Edits to an antibody Fv directed at a Timquatrovirus minor tail protein

The starting design is an antibody Fv that sits against the strands and neighbouring loops of a Timquatrovirus minor tail protein, whose sequence here may represent a single domain. All structures and binding effects are predictions drawn from modelled interfaces, not measurements.

Target sequence: MNADDYTFGIRYEWLPDPDADPDDPANWREWVVPAATLAEAEGWLGAVAPAQADNPYVRGFGIVYSPKITWRPWPPGGD

Starting design: VH: EVQLQQSGAELVKPGASVKLSCTASGFFIIDYDMHWVKQRPEQGLEWIGRINPKNGNTKYDPKFQGKATITADTSSNTAYLQLSSLTSEDTAVYYCARNDPEPYWGQGTTLTVSS VL: DIVLTQSQKFMSTSVGDRVSVTCKASQNVLPMLAWYQQKPGQSPKALIYSATMRMSGVPDRFTGSGSGTDFTLTISNVQSEDLAEYFCQQLFLEPLTFGGGTKLEIK

Structure prediction before any mutation:
Amino acid sequence: MNADDYTFGIRYEWLPDPDADPDDPANWREWVVPAATLAEAEGWLGAVAPAQADNPYVRGFGIVYSPKITWRPWPPGGD
Amino acid sequence: EVQLQQSGAELVKPGASVKLSCTASGFFIIDYDMHWVKQRPEQGLEWIGRINPKNGNTKYDPKFQGKATITADTSSNTAYLQLSSLTSEDTAVYYCARNDPEPYWGQGTTLTVSS
Amino acid sequence: DIVLTQSQKFMSTSVGDRVSVTCKASQNVLPMLAWYQQKPGQSPKALIYSATMRMSGVPDRFTGSGSGTDFTLTISNVQSEDLAEYFCQQLFLEPLTFGGGTKLEIK
């Protein structure tokens, strides 16, 4: 895997309505915090996720990634 | 491109009700909470509430409970804010917004409540 | 409710200066904080989301920093068109409250 071909972020779920039933998945939302590099994402995750371990309004901290957008000529396969 | 287009200015009498609209383009509201915000010139910005259009669930700031009713019509991609029993305190600019994660706001609808 | 405090209601500056607008939350809001600019007679414009991420089209002289409870919007090389009121909003727990605002003026 070549890290320069990807974008990275930190994903977690949170419960925006503090009065909602936390056992109902429909009440949870997803948040993605973009990171410039994998190292930044790892640093953020390592600092923030342990600090939030007892927070009932957040869960599921992890690193996410996506391929960077690349443009390819039309038509496929040979022009 | 994400856009929120709000209905035009309203001039209404005290005691009436009004329903403001917010039509989305560039995304489907069924996938996002839709929020409403009130702004008065000297009082700043106040969050009114939001709806989850997928299931119709709403949450309101207690100050707006009984005043505001938020609804959505996923087939027209439109969220609504209904305000009842209007008083001069309801004179404000009202915004709709999608806040996940990038905040996109509508252009605002001016409501004037006057006898 | 989470209270957002912008301790300076007014700030005065000159073109070319660096200014910082602060926002303190009464409890941890993670990086779930946005900054808005509102010029007289206009709707609020989002500048920063997730505490540090610039919205598309926002000049890089606008920088967001902080997480948890203490957040800062920094404007480097202030321009005359930056004359506005600046608000923070937390997006963590409903009700999604706003700061009281900071009016920036040019001397």

Numbering is sequential along each chain. Binder residues are labelled heavy or light, and all others belong to the target. The heavy chain supplies the salt bridges, with heavy Asp33 meeting Arg29, heavy Arg50 meeting Asp17, and heavy Lys59 meeting Asp17 and Asp19. The light chain covers a largely aromatic surface that includes Tyr12, Trp14, Trp31 and Tyr57. Each candidate is compared with the parent, the best design up to that point.

1. Heavy Asn52Asp: a better binder, by prediction. The CDR-H2 asparagine only grazes Ala26 and Arg29, whereas aspartate forms a salt bridge with Arg29. The two side chains are nearly the same shape, so the added negative charge probably explains the gain. This candidate becomes the parent.

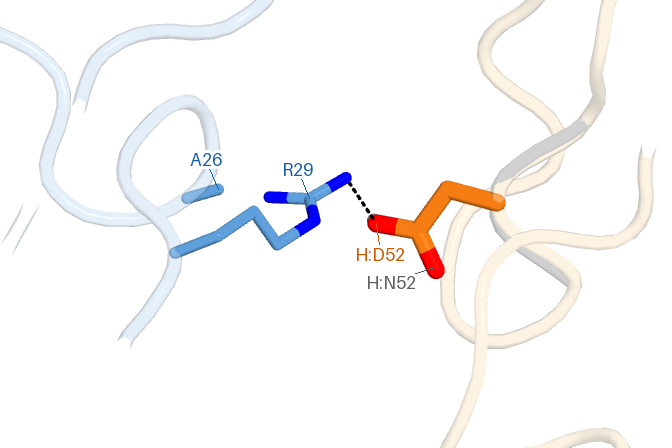
Heavy Asn52Asp beside target Ala26 and Arg29, with the old side chain gray, the new one orange and target residues blue. Only one of the repeated predictions is pictured each time, with dashes for its possible hydrogen bonds; the text goes by what most predictions agree on, which may be fewer bonds.

2. If heavy Pro101Val is engineered into this binder, the target is expected to find it an essentially unchanged partner. Proline and valine both pack against Trp31 from CDR-H3, suggesting that another small nonpolar side chain can do the same job. The parent is retained.

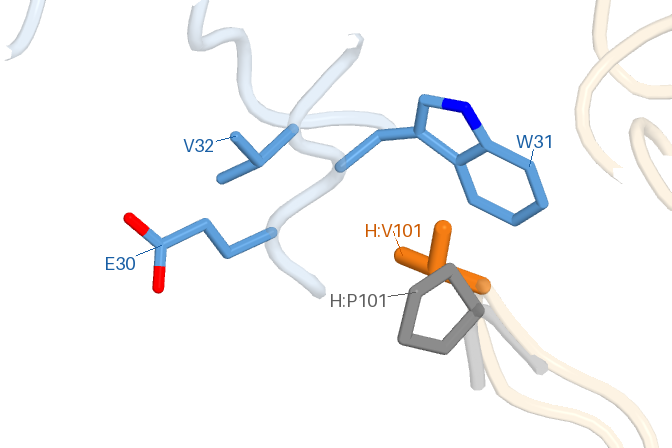
Heavy Pro101Val near target Glu30, Trp31 and Val32.

3. Predicted consequence of heavy Pro101Tyr with light Leu30Ala: greatly weakened binding. Tyrosine still packs on Trp31. In CDR-L1, however, leucine rests against Tyr12 and Gln52, while alanine merely brushes Gln52. Light Pro31 gains contact with Tyr12, but light Leu91 leaves Trp31, and light Phe92 loses its packing and backbone hydrogen bond with Trp14. An unfilled hydrophobic space or crowding by tyrosine could be responsible, and neither edit is kept.

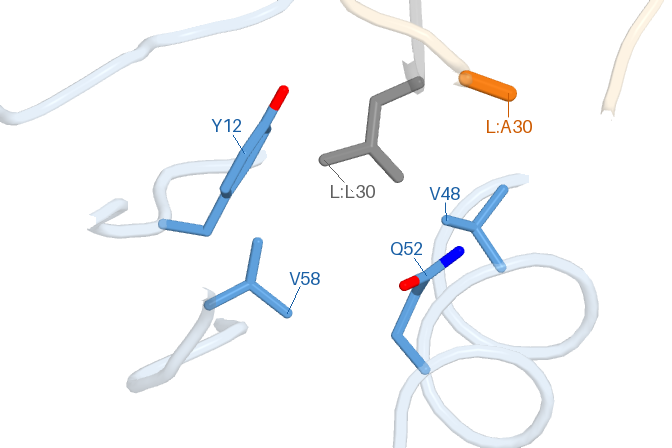
Light Leu30Ala among target Tyr12, Val48, Gln52 and Val58.

4. Heavy Pro101Leu: no appreciable change in predicted binding. Leucine lies against Trp31 as proline does. The position seems to tolerate a somewhat larger aliphatic group without profiting from it, and proline stays.

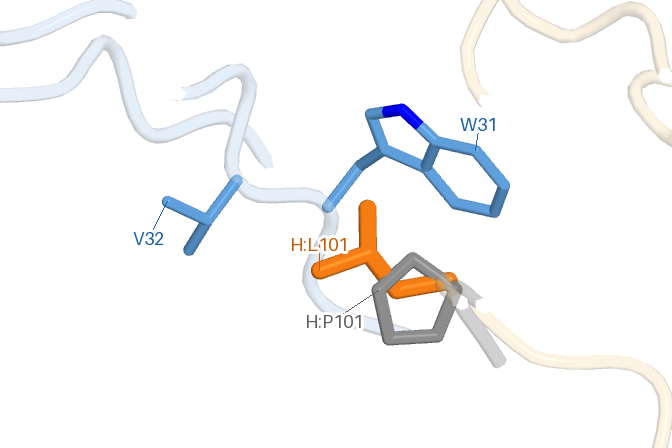
Heavy Pro101Leu near target Trp31 and Val32.

5. With heavy Asp100Asn engineered in, the target is predicted to find the binder a tighter partner. The CDR-H3 aspartate makes only glancing contact with Glu30 and Trp31. Asparagine hydrogen-bonds to the Glu30 backbone and packs on Trp31. Its amide can donate a hydrogen bond, which a carboxylate cannot, and removing a negative charge near a glutamate may also help. The edit is carried forward.

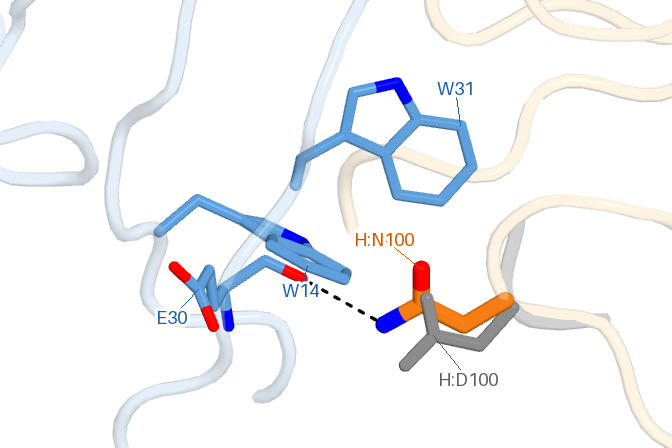
Heavy Asp100Asn with target Trp14, Glu30 and Trp31.

6. Computed consequence of heavy Asp33Thr: much weaker binding. Threonine in CDR-H1 touches Arg29 but cannot replace the aspartate's salt bridge, the likeliest source of the loss. Elsewhere, heavy Arg50 parts from Asp17, light Leu30 from Tyr12 and light Leu91 from Trp31, suggesting a wider shift in fit. The parent stands.

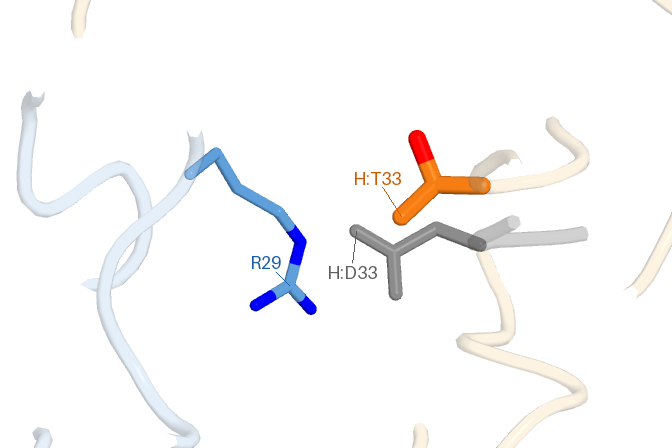
Heavy Asp33Thr beside target Arg29.

7. Heavy Asn100Ser with light Glu94Asp: a worse binder in the model. Serine keeps the packing on Trp31 but lacks the hydrogen bond to the Glu30 backbone. In CDR-L3, aspartate reproduces the glutamate's packing and backbone hydrogen bond with Pro16, and remains near the like-charged Asp17. The salt bridge from heavy Arg50 to Asp17 also disappears. The missing bond to Glu30 is a plausible cause, although the edits are not separated. Both are dropped.

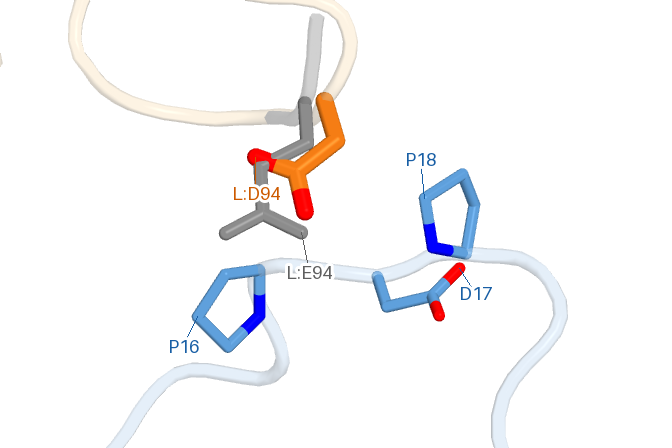
Light Glu94Asp along target Pro16, Asp17 and Pro18.

8. If heavy Asp33Glu is introduced, the target is expected to find the binder a looser partner. Glutamate preserves the salt bridge with Arg29 and adds packing against it, so the contacts do not explain the decline. The longer, more flexible side chain may fit less comfortably. Aspartate is retained.

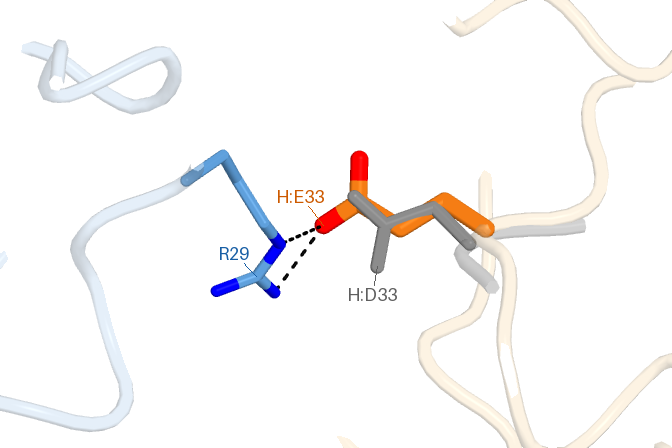
Heavy Asp33Glu beside target Arg29.

9. Modelled consequence of light Leu30His: sharply weakened binding. Leucine's packing on Tyr12 and Gln52 gives way to packing on Val48 and a backbone hydrogen bond with Gln52. Light Leu91 also loses its packing on Trp31, and light Phe92 its packing on Trp14. The flat, polar ring appears to suit this site poorly and to unsettle CDR-L3. The parent is unchanged.

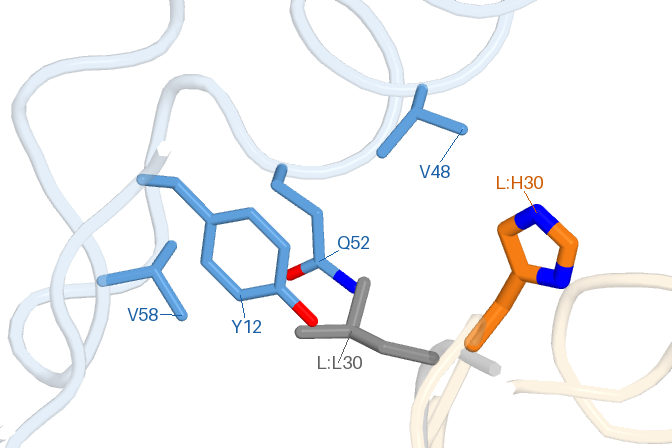
Light Leu30His among target Tyr12, Val48, Gln52 and Val58.

10. Heavy Arg50Tyr with light Leu30His: a far worse binder, by prediction. In the parent, heavy Arg50 bridges to Asp17 while lying near the like-charged Arg29, and light Leu30 packs on Tyr12 and Gln52. The candidate cannot be placed reliably on the target, so its contacts are unknown. Because the histidine is already damaging alone, little can be concluded about the tyrosine. Neither edit is kept.

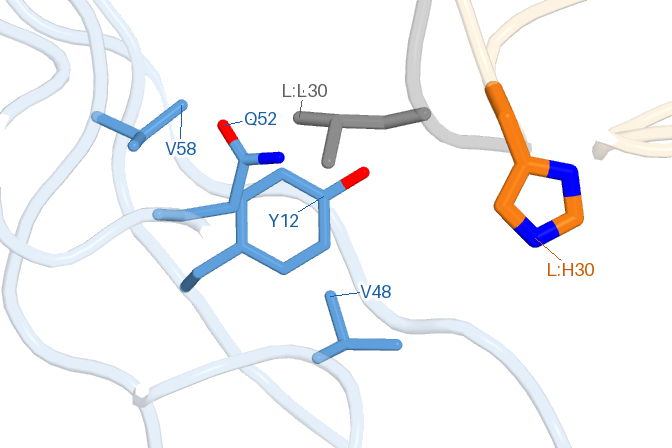
Light Leu30His, overlaid on the parent's pose, with target Tyr12, Val48, Gln52 and Val58.

11. If heavy Tyr32Asp is built in, the target should find the binder much the same partner, according to the model. Neither side chain at this CDR-H1 position makes a lasting contact with the target, which probably explains why so different a residue matters so little. The parent remains.

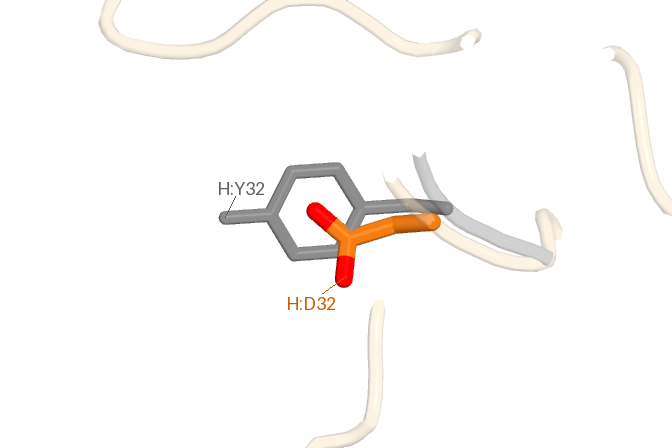
Heavy Tyr32Asp, with no target residue close enough to be drawn.

12. Predicted consequence of heavy Ile30Thr with light Leu91Ile: strengthened binding. Heavy position 30, in CDR-H1, has no consistent target contact before or after. In CDR-L3, leucine packs on Trp31, whereas isoleucine only skims Trp14 and Trp31. Light Leu30 gains packing on Val58 and Phe61, and light Ser50 on Trp31, while heavy Arg50 loses its bridge to Asp17. The gain may come from the light chain settling more closely, but it cannot be assigned to either edit. Both pass into the new parent.

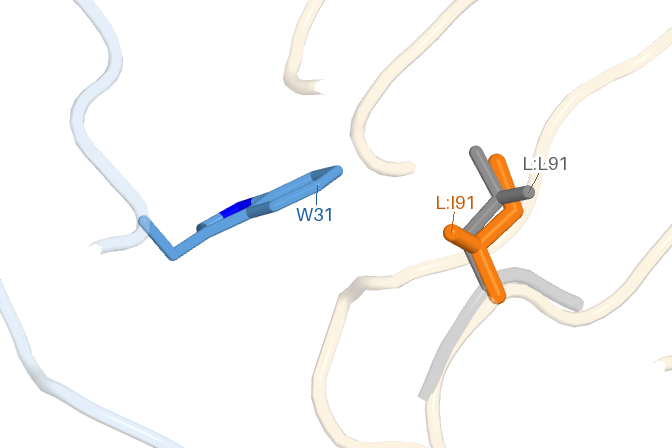
Light Leu91Ile beside target Trp31.

13. Light Ser50Ala: about the same predicted binding. The CDR-L2 serine hydrogen-bonds to Trp31 and packs against it, while alanine packs on Val33 instead. The new nonpolar contact may offset what is lost, or the hydrogen bond may contribute little. Serine stays.

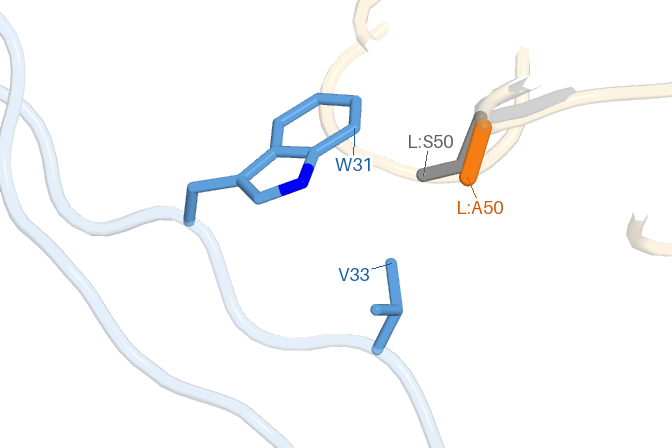
Light Ser50Ala with target Trp31 and Val33.

14. If heavy Pro101Ser and light Leu30Phe are engineered in together, the target is expected to find the binder a much looser partner. Proline packs on Trp31 and Val33 in this parent, but serine hardly reaches Trp31. Phenylalanine keeps the leucine's contacts with Tyr12, Gln52 and Phe61 and exchanges Val58 for Val48. Heavy Asn100 loses its packing on Trp14 and Trp31 and its hydrogen bond to Glu30. A restored bridge from heavy Arg50 to Asp17 and new packing of light Glu94 on Asp17 do not compensate. CDR-H3 appears to loosen, though either edit could contribute, and both are discarded.

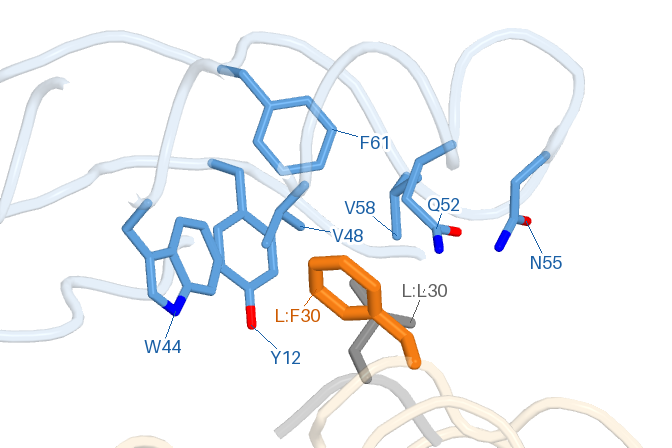
Light Leu30Phe among target Tyr12, Val48, Gln52, Val58 and Phe61.

15. Computed consequence of heavy Pro101Asp: weakened binding. Aspartate gives up the proline's packing on Trp31 and Val33, keeping only a faint touch on Trp31. Heavy Asn100 again loses its contacts with Trp14, Glu30 and Trp31. Since valine and leucine are tolerated in an earlier parent, the likely problem is a charged group against a nonpolar surface, more than the loss of the proline ring. The parent is retained.

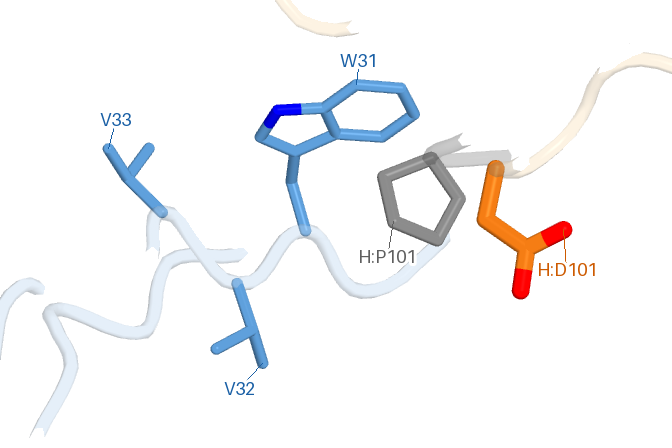
Heavy Pro101Asp near target Trp31, Val32 and Val33.

The best design overall is candidate 12, which carries heavy Ile30Thr, Asn52Asp and Asp100Asn together with light Leu91Ile. It is predicted to bind far better than the starting design, and its interface is modelled with confidence.

Final design: VH: EVQLQQSGAELVKPGASVKLSCTASGFFITDYDMHWVKQRPEQGLEWIGRIDPKNGNTKYDPKFQGKATITADTSSNTAYLQLSSLTSEDTAVYYCARNNPEPYWGQGTTLTVSS VL: DIVLTQSQKFMSTSVGDRVSVTCKASQNVLPMLAWYQQKPGQSPKALIYSATMRMSGVPDRFTGSGSGTDFTLTISNVQSEDLAEYFCQQIFLEPLTFGGGTKLEIK

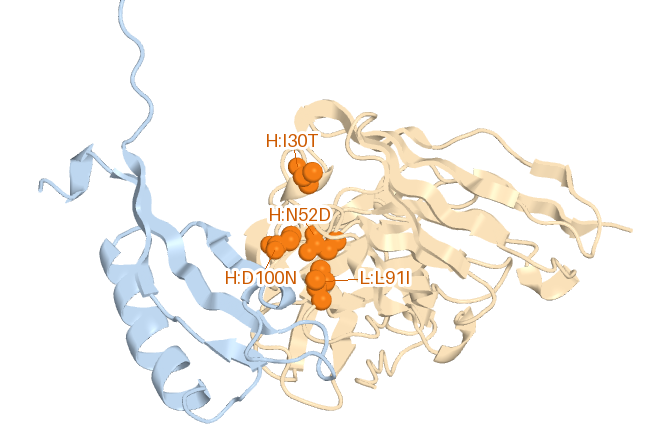
The whole final complex, with the target pale blue, the binder pale orange and side chains that differ from the start shown as orange spheres.

The predictions favor short acidic side chains at heavy 33 and 52, both paired with Arg29. At Trp31 and its neighbours, they favor a neutral asparagine at heavy 100 that reaches the Glu30 backbone, followed by proline or an aliphatic residue at heavy 101. Leucine is the best residue tried at light 30, where it meets Tyr12, Gln52, Val58 and Phe61. Isoleucine at light 91 and threonine at heavy 30 are supported only as a pair.

The modelled interface also rests on residues that are never varied. Light Met32, Phe92 and Leu93 cover the aromatic surface, and heavy Lys59 pairs with Asp17 and Asp19. Heavy 32 and light 50 tolerate the edits tried, and the bridge from heavy Arg50 to Asp17 appears dispensable. The predictions argue against threonine or glutamate at heavy 33, aspartate at heavy 100 or 101, and histidine at light 30. Alanine and phenylalanine at light 30 are also suspect, although each appears only alongside another edit.